Our target was a bacterial 5-formyltetrahydrofolate cyclo-ligase, an enzyme of folate metabolism. The site was built largely from loops, rich in tyrosines and bordered by charged residues.

The target sequence: MEADLSPVADKATWRKRLRQLRASPEQKVEQQIVAGLKAFLDQRAGLFLFYRAMRTEISLDALAEQLGWRRFATTRTPQSGVLTVHSSAGPMEQHPYGYAQPVAGAAEISIDRISVALVPGLAFDLKGNRLGQGVGYYDELLTRVPDDCLRVGVITDEFIFPELPTEPHDVSMTHIASESGVTAIGELPT

We began with this nanobody: QVQLVETGGGLVQAGGSLRLSCATSGFTVSENDMGWYRQAPGKERELVASITDDGGTDYADSVKGRFTISRDNAKNTISLEMNSLKPDDTAVYYCNIIADSIDLVVNWGQGTQVTVSS

A model of the two together, with the target as the first chain:
Amino acid sequence: MEADLSPVADKATWRKRLRQLRASPEQKVEQQIVAGLKAFLDQRAGLFLFYRAMRTEISLDALAEQLGWRRFATTRTPQSGVLTVHSSAGPMEQHPYGYAQPVAGAAEISIDRISVALVPGLAFDLKGNRLGQGVGYYDELLTRVPDDCLRVGVITDEFIFPELPTEPHDVSMTHIASESGVTAIGELPT
Amino acid sequence: QVQLVETGGGLVQAGGSLRLSCATSGFTVSENDMGWYRQAPGKERELVASITDDGGTDYADSVKGRFTISRDNAKNTISLEMNSLKPDDTAVYYCNIIADSIDLVVNWGQGTQVTVSS
């Protein structure tokens, strides 16, 4: 544990500290994470929900290229309401923040079809808790995935902590994917 | 629910001034880097001013010295004071989080139209 962040400190304090530490991932580390995820997903059926990474997140585009874009769904931020889910193989437009998202009017995919969700976050802990950025769109999305959907937090080892601040309605991960591999919660080193 | 509501736009003669305001709910302005963007007809939306959670500011070269971004943490708002307006400043203006993570992406507000006549 390279930094002592108190789990009694509130989420805003944690977010501020971790944002200051975040940097673009090294290409080698990103390639290791993608390789582990490919091995994990090769054995699974169904549709995988993923995200289109921005500067500080692990890019999963190479994973989608290797397994086929038709195997993946991603999100669109609508004018109002909640995130919607669409095929990653359909038409895309450039979001003003510099990432691609499904075009307006693209057919929505039922969240019930998602067998594995690859979930971004600022940090994860050894119990599967996720610290998001505080906006709540992904927190809401995670409440809608099927109960048997595997929820895989994607992050570098540096941002996996013993314990994070939590709230009663937070949705937990089933696995964490890092450069150390894809590990089920409960099998992570203490 | 996240909402962003931009106000303060209008028609103004070149050389004039306007003050835009952005009311936010569903997230905390003081915890995020915030920006004002603009989109002219037929152009991409561009960042024109930013304010960090620590209060640091930055501006696009085209507006530097003329625009001032500010934040009121108690009201959960950001503002853009625009002086020495030019016809090229004509656009719809939007506020938003400056997202560097997909987890920070929020829906845009309706924006506020600024029209600068010559």
């Amino acid at each position: 544990m390279e930094a002592d962040l108190s789990p009694v400190a509130d989420k805003a304090t944690w977010r501020k500290r971790l944002r200051q530490l975040r940097a673009s991932p090294e290409q080698k580390v990103e390639q290791q994470i993608v390789a582990g995820l490919k091995a994990f997903l090769d054995q699974r059926a169904g549709l995988f929900l993923f995200y289109r990474a921005m500067r500080t997140e692990i890019s999963l585009d190479a994973l989608a290229e290797q397994l086929g874009w038709r195997r993946f769904a991603t999100t669109r931020t609508p004018q109002s309401g909640v995130l919607t889910v669409h095929s990653s193989a359909g038409p895309m437009e450039q979001h003003p923040y510099g990432y691609a998202q499904p075009v307006a009017g693209a057919a929505e995919i039922s969240i019930d079809r998602i067998s594995v969700a690859l979930v971004p976050g600022l940090a994860f802990d050894l119990k599967g808790n996720r610290l998001g950025q505080g906006v709540g769109y992904y927190d809401e999305l995670l409440t809608r995935v099927p109960d048997d959907c595997l929820r895989v937090g994607v992050i570098t080892d540096e941002f996996i902590f013993p314990e994070l601040p939590t709230e009663p309605h937070d949705v937990s991960m089933t696995h964490i994917a890092s450069e150390s591999g894809v590990t089920a919660i409960g099998e992570l080193p203490t | 629910q996240v909402q962003l509501v931009e106000t303060g736009g209008g028609l103004v003669q070149a050389g004039g001034s306007l003050r835009l305001s952005c009311a936010t709910s569903g997230f905390t302005v003081s915890e995020n880097d915030m920006g004002w963007y603009r989109q002219a007809p037929g152009k991409e939306r561009e960042l024109v001013a930013s304010i960090t959670d620590d209060g640091g500011t930055d501006y696009a070269d085209s507006v530097k010295g003329r625009f001032t971004i500010s934040r009121d943490n108690a009201k959960n708002t950001i503002s853009l004071e625009m002086n020495s307006l030019k016809p090229d400043d004509t656009a719809v203006y939007y506020c938003n989080i400056i997202a560097d993570s997909i987890d920070l992406v929020v829906n845009w507000g309706q924006g506020t139209q600024v029209t600068v006549s010559s």

Residues are numbered sequentially along each chain, without an antibody scheme. All structures and changes in binding here were predicted, and none was measured.

At the start, the binder's CDR3 made most of the contacts, reaching the target's Glu57, Tyr97, Tyr99, Arg130 and Gln133, among others. Each candidate altered the running best, initially this starting design.

## Val105Asn

Our first candidate, Val105Asn in CDR3, came out far behind in the prediction. The valine had rested against the target's Thr77, Tyr97 and Tyr99, whereas the variant could not be placed reliably. A polar amide probably suited this largely aromatic patch poorly, since burying it means giving up hydrogen bonds to water.

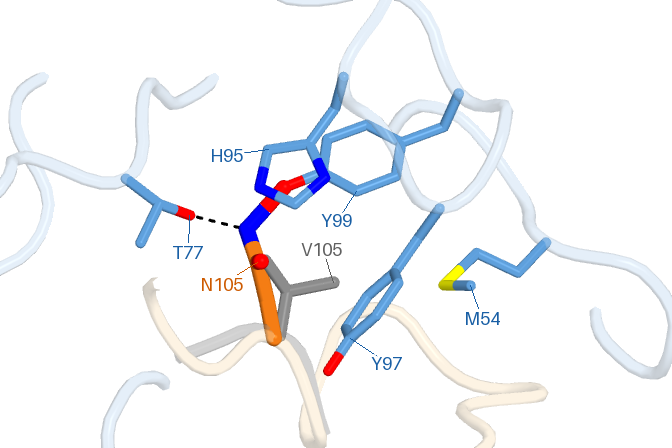
Val105Asn beside the target's Thr77, Tyr97 and Tyr99, with the old side chain gray, the new one orange and target residues blue. These views use one predicted model apiece and draw its polar contacts as dashes; the text goes by what most predictions agree on, which may be fewer bonds.

## Asn32Lys

Asn32Lys, in CDR1, strengthened the modelled interaction and became the running best. The asparagine had only grazed the target's Arg19, but lysine formed a hydrogen bond to the backbone of the target's Gln133. Its longer reach apparently outweighed a lost contact between the binder's Glu31 and the target's Ala12.

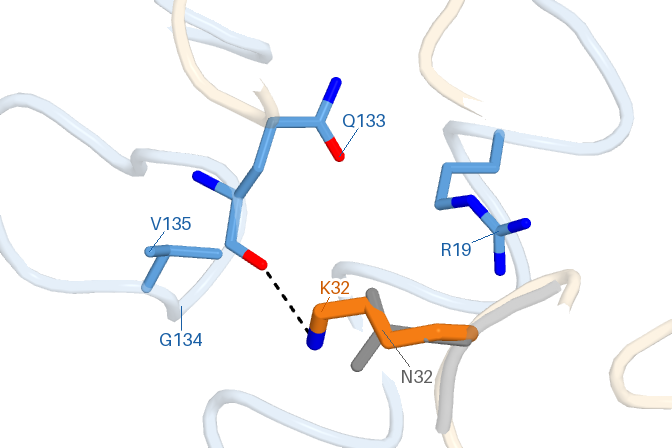
Asn32Lys with the target's Arg19, Gln133 and Val135.

## Glu31His

Next door, Glu31His ranked worse. Histidine kept the backbone hydrogen bond to the target's Arg19 and added contact with Ala12. However, the binder's Lys32 lost its new hydrogen bond, while its Val105 and Val106 lost touch with the target's His95 and Tyr137, respectively. The local gain seemed too small to cover those losses.

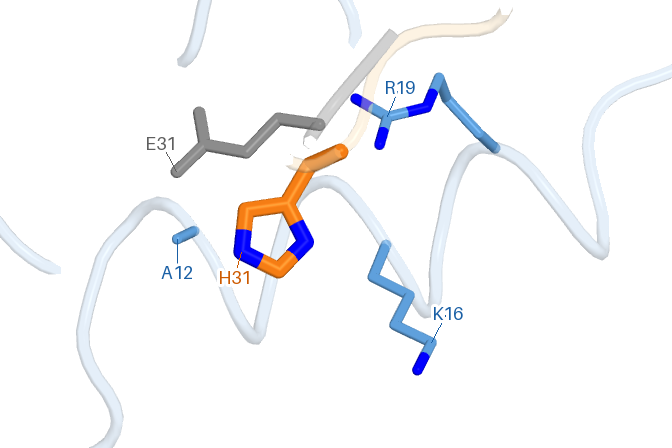
Glu31His near the target's Ala12, Lys16 and Arg19.

## Asn107Thr

Asn107Thr, at the end of CDR3, left the prediction essentially unchanged and was not kept. Asparagine had touched and hydrogen-bonded to the target's Pro78 and Gln79, while threonine merely leaned on Gln79. The binder's Asp100 also stopped nestling against the target's Thr56. Those contacts apparently counted for little.

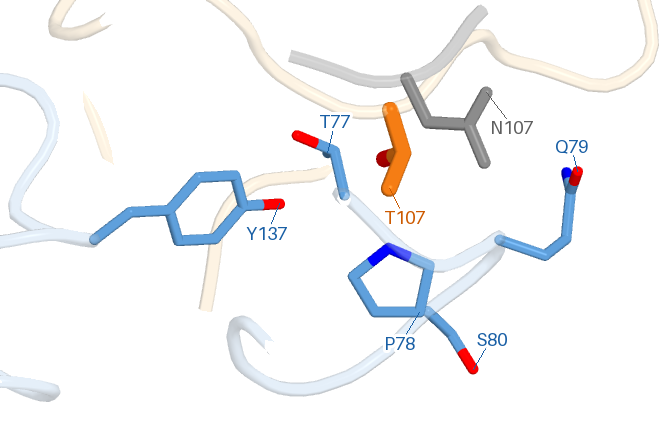
Asn107Thr alongside the target's Thr77, Pro78 and Gln79.

## Asp103Pro

With Asp103Pro in CDR3, the modelled interaction became much weaker. Aspartate had formed a salt bridge with the target's Arg130 and a hydrogen bond to the backbone of Gln133. The variant had no dependable binding geometry. Proline removes the charge and constrains the backbone, and either could have been responsible.

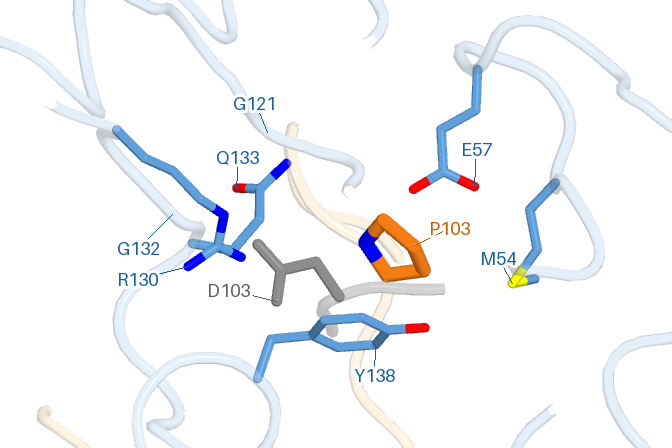
Asp103Pro laid onto the earlier design's pose, with the target's Arg130, Gln133 and Tyr138.

## Asp103Glu

At the same position, Asp103Glu came out ahead in the prediction and was carried forward with Lys32. Glutamate gave up the hydrogen bond to the target's Gln133 but still touched it, kept the Arg130 salt bridge, and reached Pro120 and Tyr138. Elsewhere, the binder's Val2 met the target's Tyr137, and its Glu31 regained the target's Ala12. The extra methylene probably let the same charge fill the space more fully.

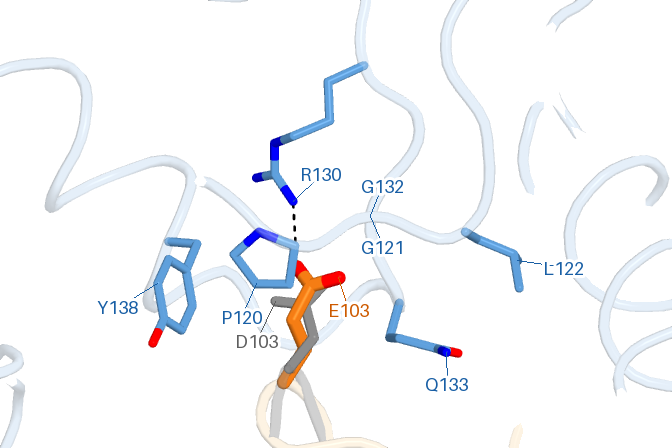
Asp103Glu among the target's Pro120, Arg130, Gln133 and Tyr138.

## Val105Ala

Val105Ala ranked better and joined the running best. By then, valine was touching the target's Met54, His95, Tyr97 and Tyr99. Alanine retained only the tyrosines, while the binder's Asn96 gained close contact with the target's Tyr97. Perhaps a smaller nonpolar group let the loop settle against the rings. Taken with the asparagine result, this suggested that both size and polarity mattered.

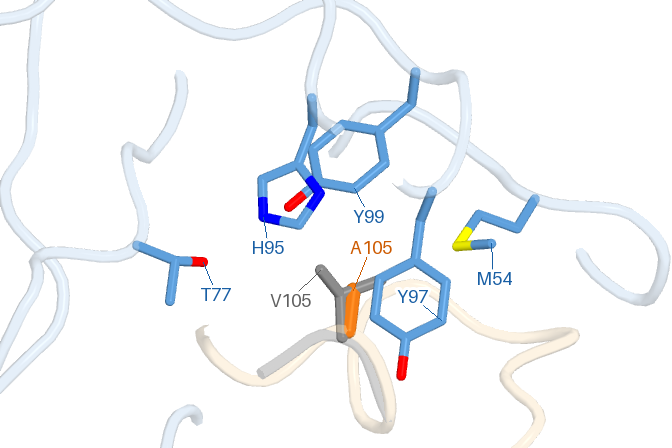
Val105Ala with the target's Met54, His95, Tyr97 and Tyr99.

## Ala99Met

The modelled interaction weakened with Ala99Met, also in CDR3. Like alanine, methionine lay against the target's Met54 and Tyr97. But the binder's Asn96 and Ile97 lost their hydrogen bonds to that tyrosine, and Asn96 lost its close fit too, although the binder's Tyr37 gained contact there. The added bulk may have disturbed how the loop held the ring.

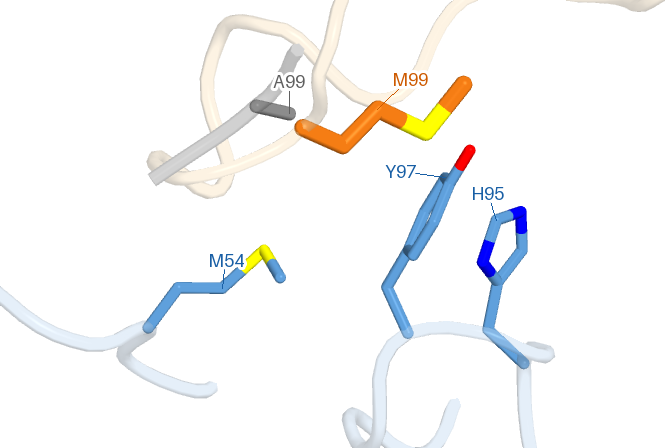
Ala99Met next to the target's Met54, His95 and Tyr97.

## Ile97Glu

Ile97Glu, near the base of CDR3, ranked far worse. Isoleucine had hydrogen-bonded through its backbone to the target's Tyr97, and the variant's position on the target was uncertain. Glutamate could in principle make the same bond, so that contact did not explain the result. The hydrophobic side chain may have supported the loop's shape.

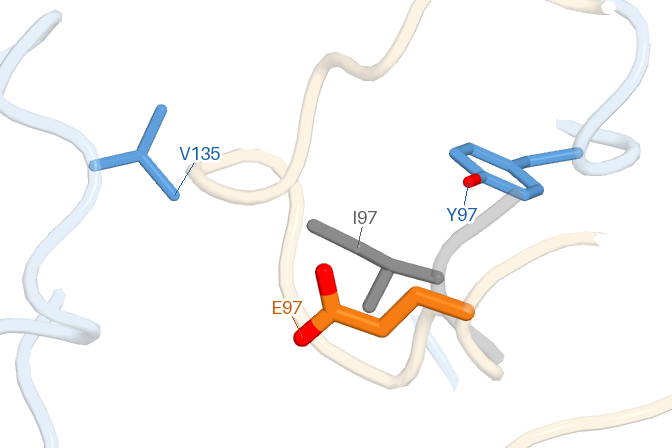
Ile97Glu by the target's Tyr97 and Val135.

## Val106Pro

Val106Pro fell well behind in the prediction. This CDR3 valine had sat against the target's Tyr137, whereas proline only brushed that ring, along with Thr77, His95 and Tyr97. Proline lacks a backbone NH and restricts the chain's angles, which plausibly prevented a snug fit.

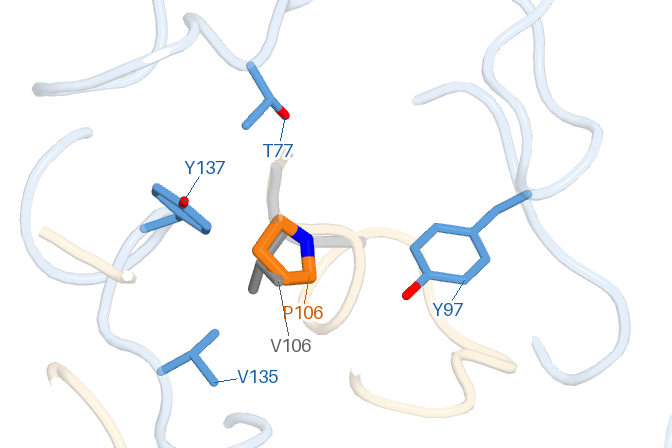
Val106Pro with the target's Thr77, Tyr97, Val135 and Tyr137.

## Leu104Ile

Leu104Ile, a swap of isomers within CDR3, made the modelled interaction much weaker. Isoleucine kept leucine's contact with the target's Gln133 and added Val135. Yet the binder's Asp100 lost a backbone-to-backbone hydrogen bond with the target's Thr56, and its Glu103 came close to the like-charged Glu57 of the target. Branching nearer the backbone may have shifted the loop.

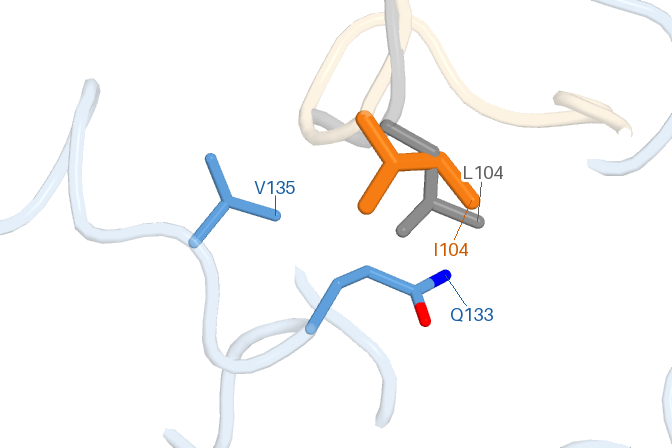
Leu104Ile beside the target's Gln133 and Val135.

## Ile102Met

Ile102Met ranked much worse. Isoleucine, in the middle of CDR3, had fitted among the target's Tyr51, Glu57, Tyr99 and Pro120. Methionine kept Tyr51 and Glu57, including the backbone hydrogen bond to the latter, but traded Tyr99 and Pro120 for Met54 and Tyr138. This pocket seemed to prefer a compact, branched shape to a flexible chain.

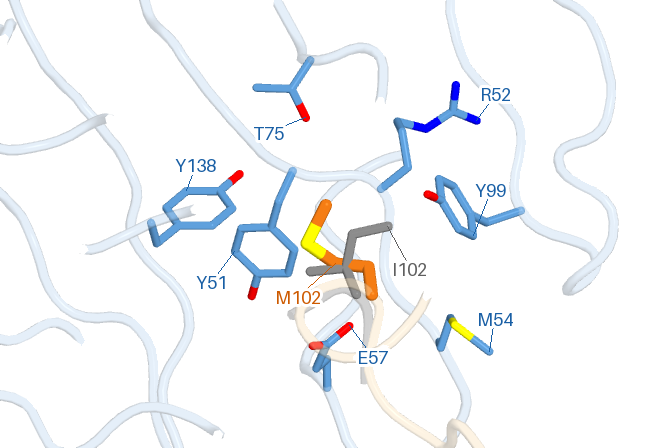
Ile102Met among the target's Tyr51, Met54, Glu57, Tyr99 and Tyr138.

## Ala105Pro

The prediction put Ala105Pro far behind the running best. Alanine's contacts with the target's Tyr97 and Tyr99 gave way to glancing ones with Thr77 and Tyr137, though the binder's Glu103 picked up the target's Gly132. Being small and nonpolar was apparently not enough, and the backbone probably needed a conformation that proline could not supply.

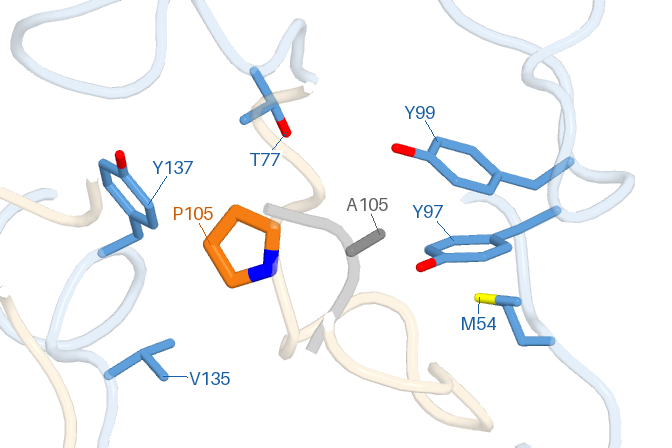
Ala105Pro with the target's Thr77, Tyr97, Tyr99 and Tyr137.

## Leu104Phe

Leu104Phe greatly weakened the modelled interaction. As isoleucine had, phenylalanine touched the target's Val135 in addition to Gln133, and this time the binder's Glu103 lost the target's Tyr138. Both replacements gained a contact while unsettling a neighbour, suggesting that leucine's shape helped keep the loop in place.

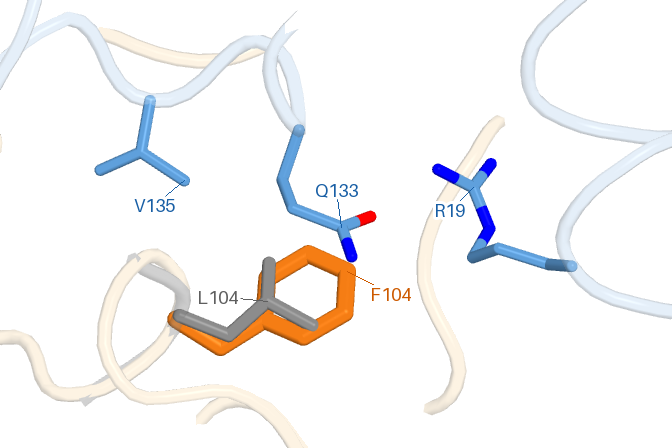
Leu104Phe near the target's Arg19, Gln133 and Val135.

## Ala99Thr

Ala99Thr came out behind in the prediction. Threonine kept alanine's contact with the target's Tyr97 but lost Met54, and a new hydrogen bond from the binder's Ser101 to the target's Gln133 did not compensate. With both methionine and threonine ranking worse, the likeliest reading was that this position had little room to spare.

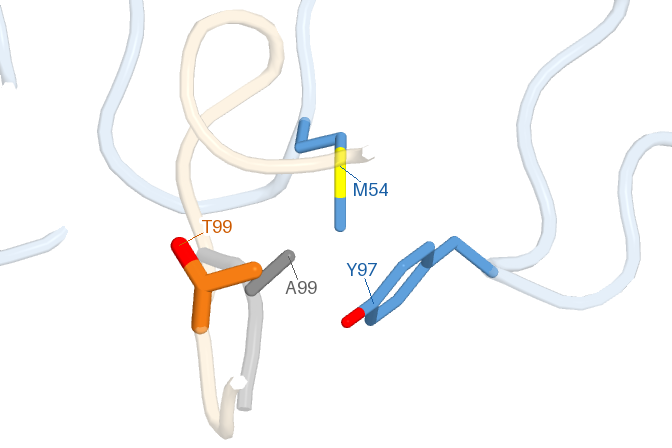
Ala99Thr next to the target's Met54 and Tyr97.

## Asp100Thr

For Asp100Thr in CDR3, the modelled interaction was far weaker. Aspartate had lain against the target's Arg55 and Thr56, bonding to both through its backbone and forming a salt bridge with Arg55. Threonine retained only the backbone hydrogen bonding to Thr56. The negative charge had probably helped hold this stretch against the arginine.

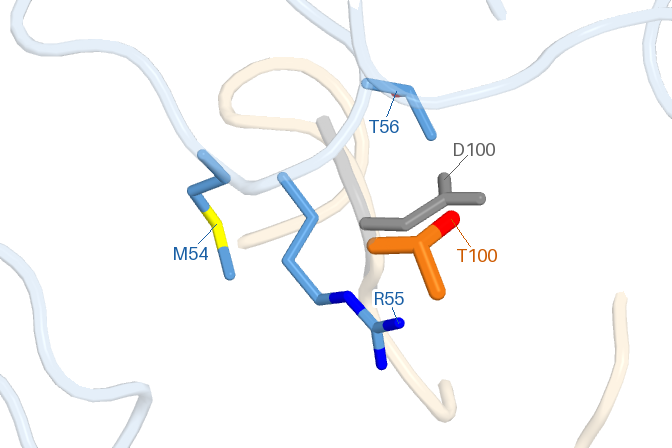
Asp100Thr alongside the target's Met54, Arg55 and Thr56.

## Asp33Phe

Asp33Phe, in CDR1, ranked worse. Neither side chain touched the target consistently, so the contacts offered no explanation. Replacing a small acid with a large ring might have affected the nanobody's own loops.

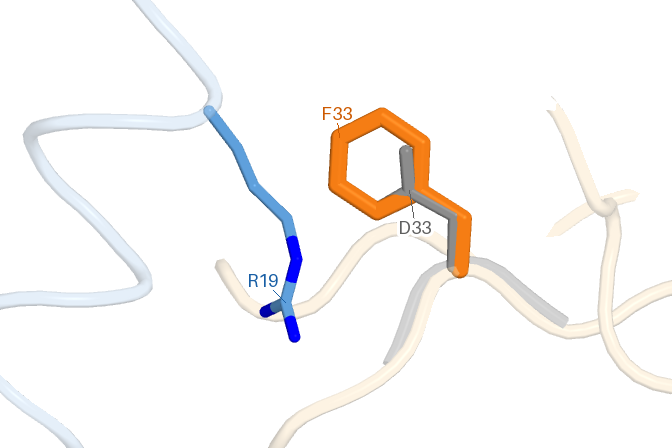
Asp33Phe with the target's Arg19.

## The design and its target

The overall best carried Asn32Lys, Asp103Glu and Val105Ala. It ranked far better than the start, although its predicted interface was only moderately certain.

Its sequence: QVQLVETGGGLVQAGGSLRLSCATSGFTVSEKDMGWYRQAPGKERELVASITDDGGTDYADSVKGRFTISRDNAKNTISLEMNSLKPDDTAVYYCNIIADSIELAVNWGQGTQVTVSS

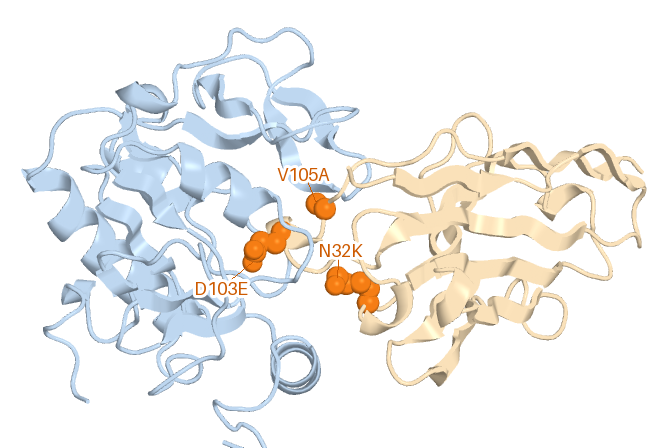
The whole final complex, with the target pale blue, the binder pale orange and side chains that differ from the start as orange spheres.

So what did this target want? The predictions favored a closely fitted CDR3, with acids at its positions 100 and 103 facing the target's Arg55 and Arg130, and glutamate preferred at 103. Between them, the binder's branched Ile102 suited the pocket formed by the target's Tyr51, Tyr99 and Pro120. Alanine was favored at binder positions 99 and 105, flanking the target's Tyr97, while the binder's Ile97, Leu104 and Val106 were best left alone among the options tried.

In CDR1, the predictions favored keeping Glu31 and Asp33, with a lysine at 32 long enough to reach the backbone of the target's Gln133. The binder's Asp53 and Asp54 formed modelled salt bridges with the target's Arg19 and Lys16, respectively, but were never varied. Binder position 107 tolerated threonine.

The predictions argued against proline at binder positions 103, 105 and 106, a polar amide at 105, an acid at 97, extra bulk at 99 and loss of the charge at 100. Above all, they favored preserving the loop's fit, since a new contact often came at the expense of those around it.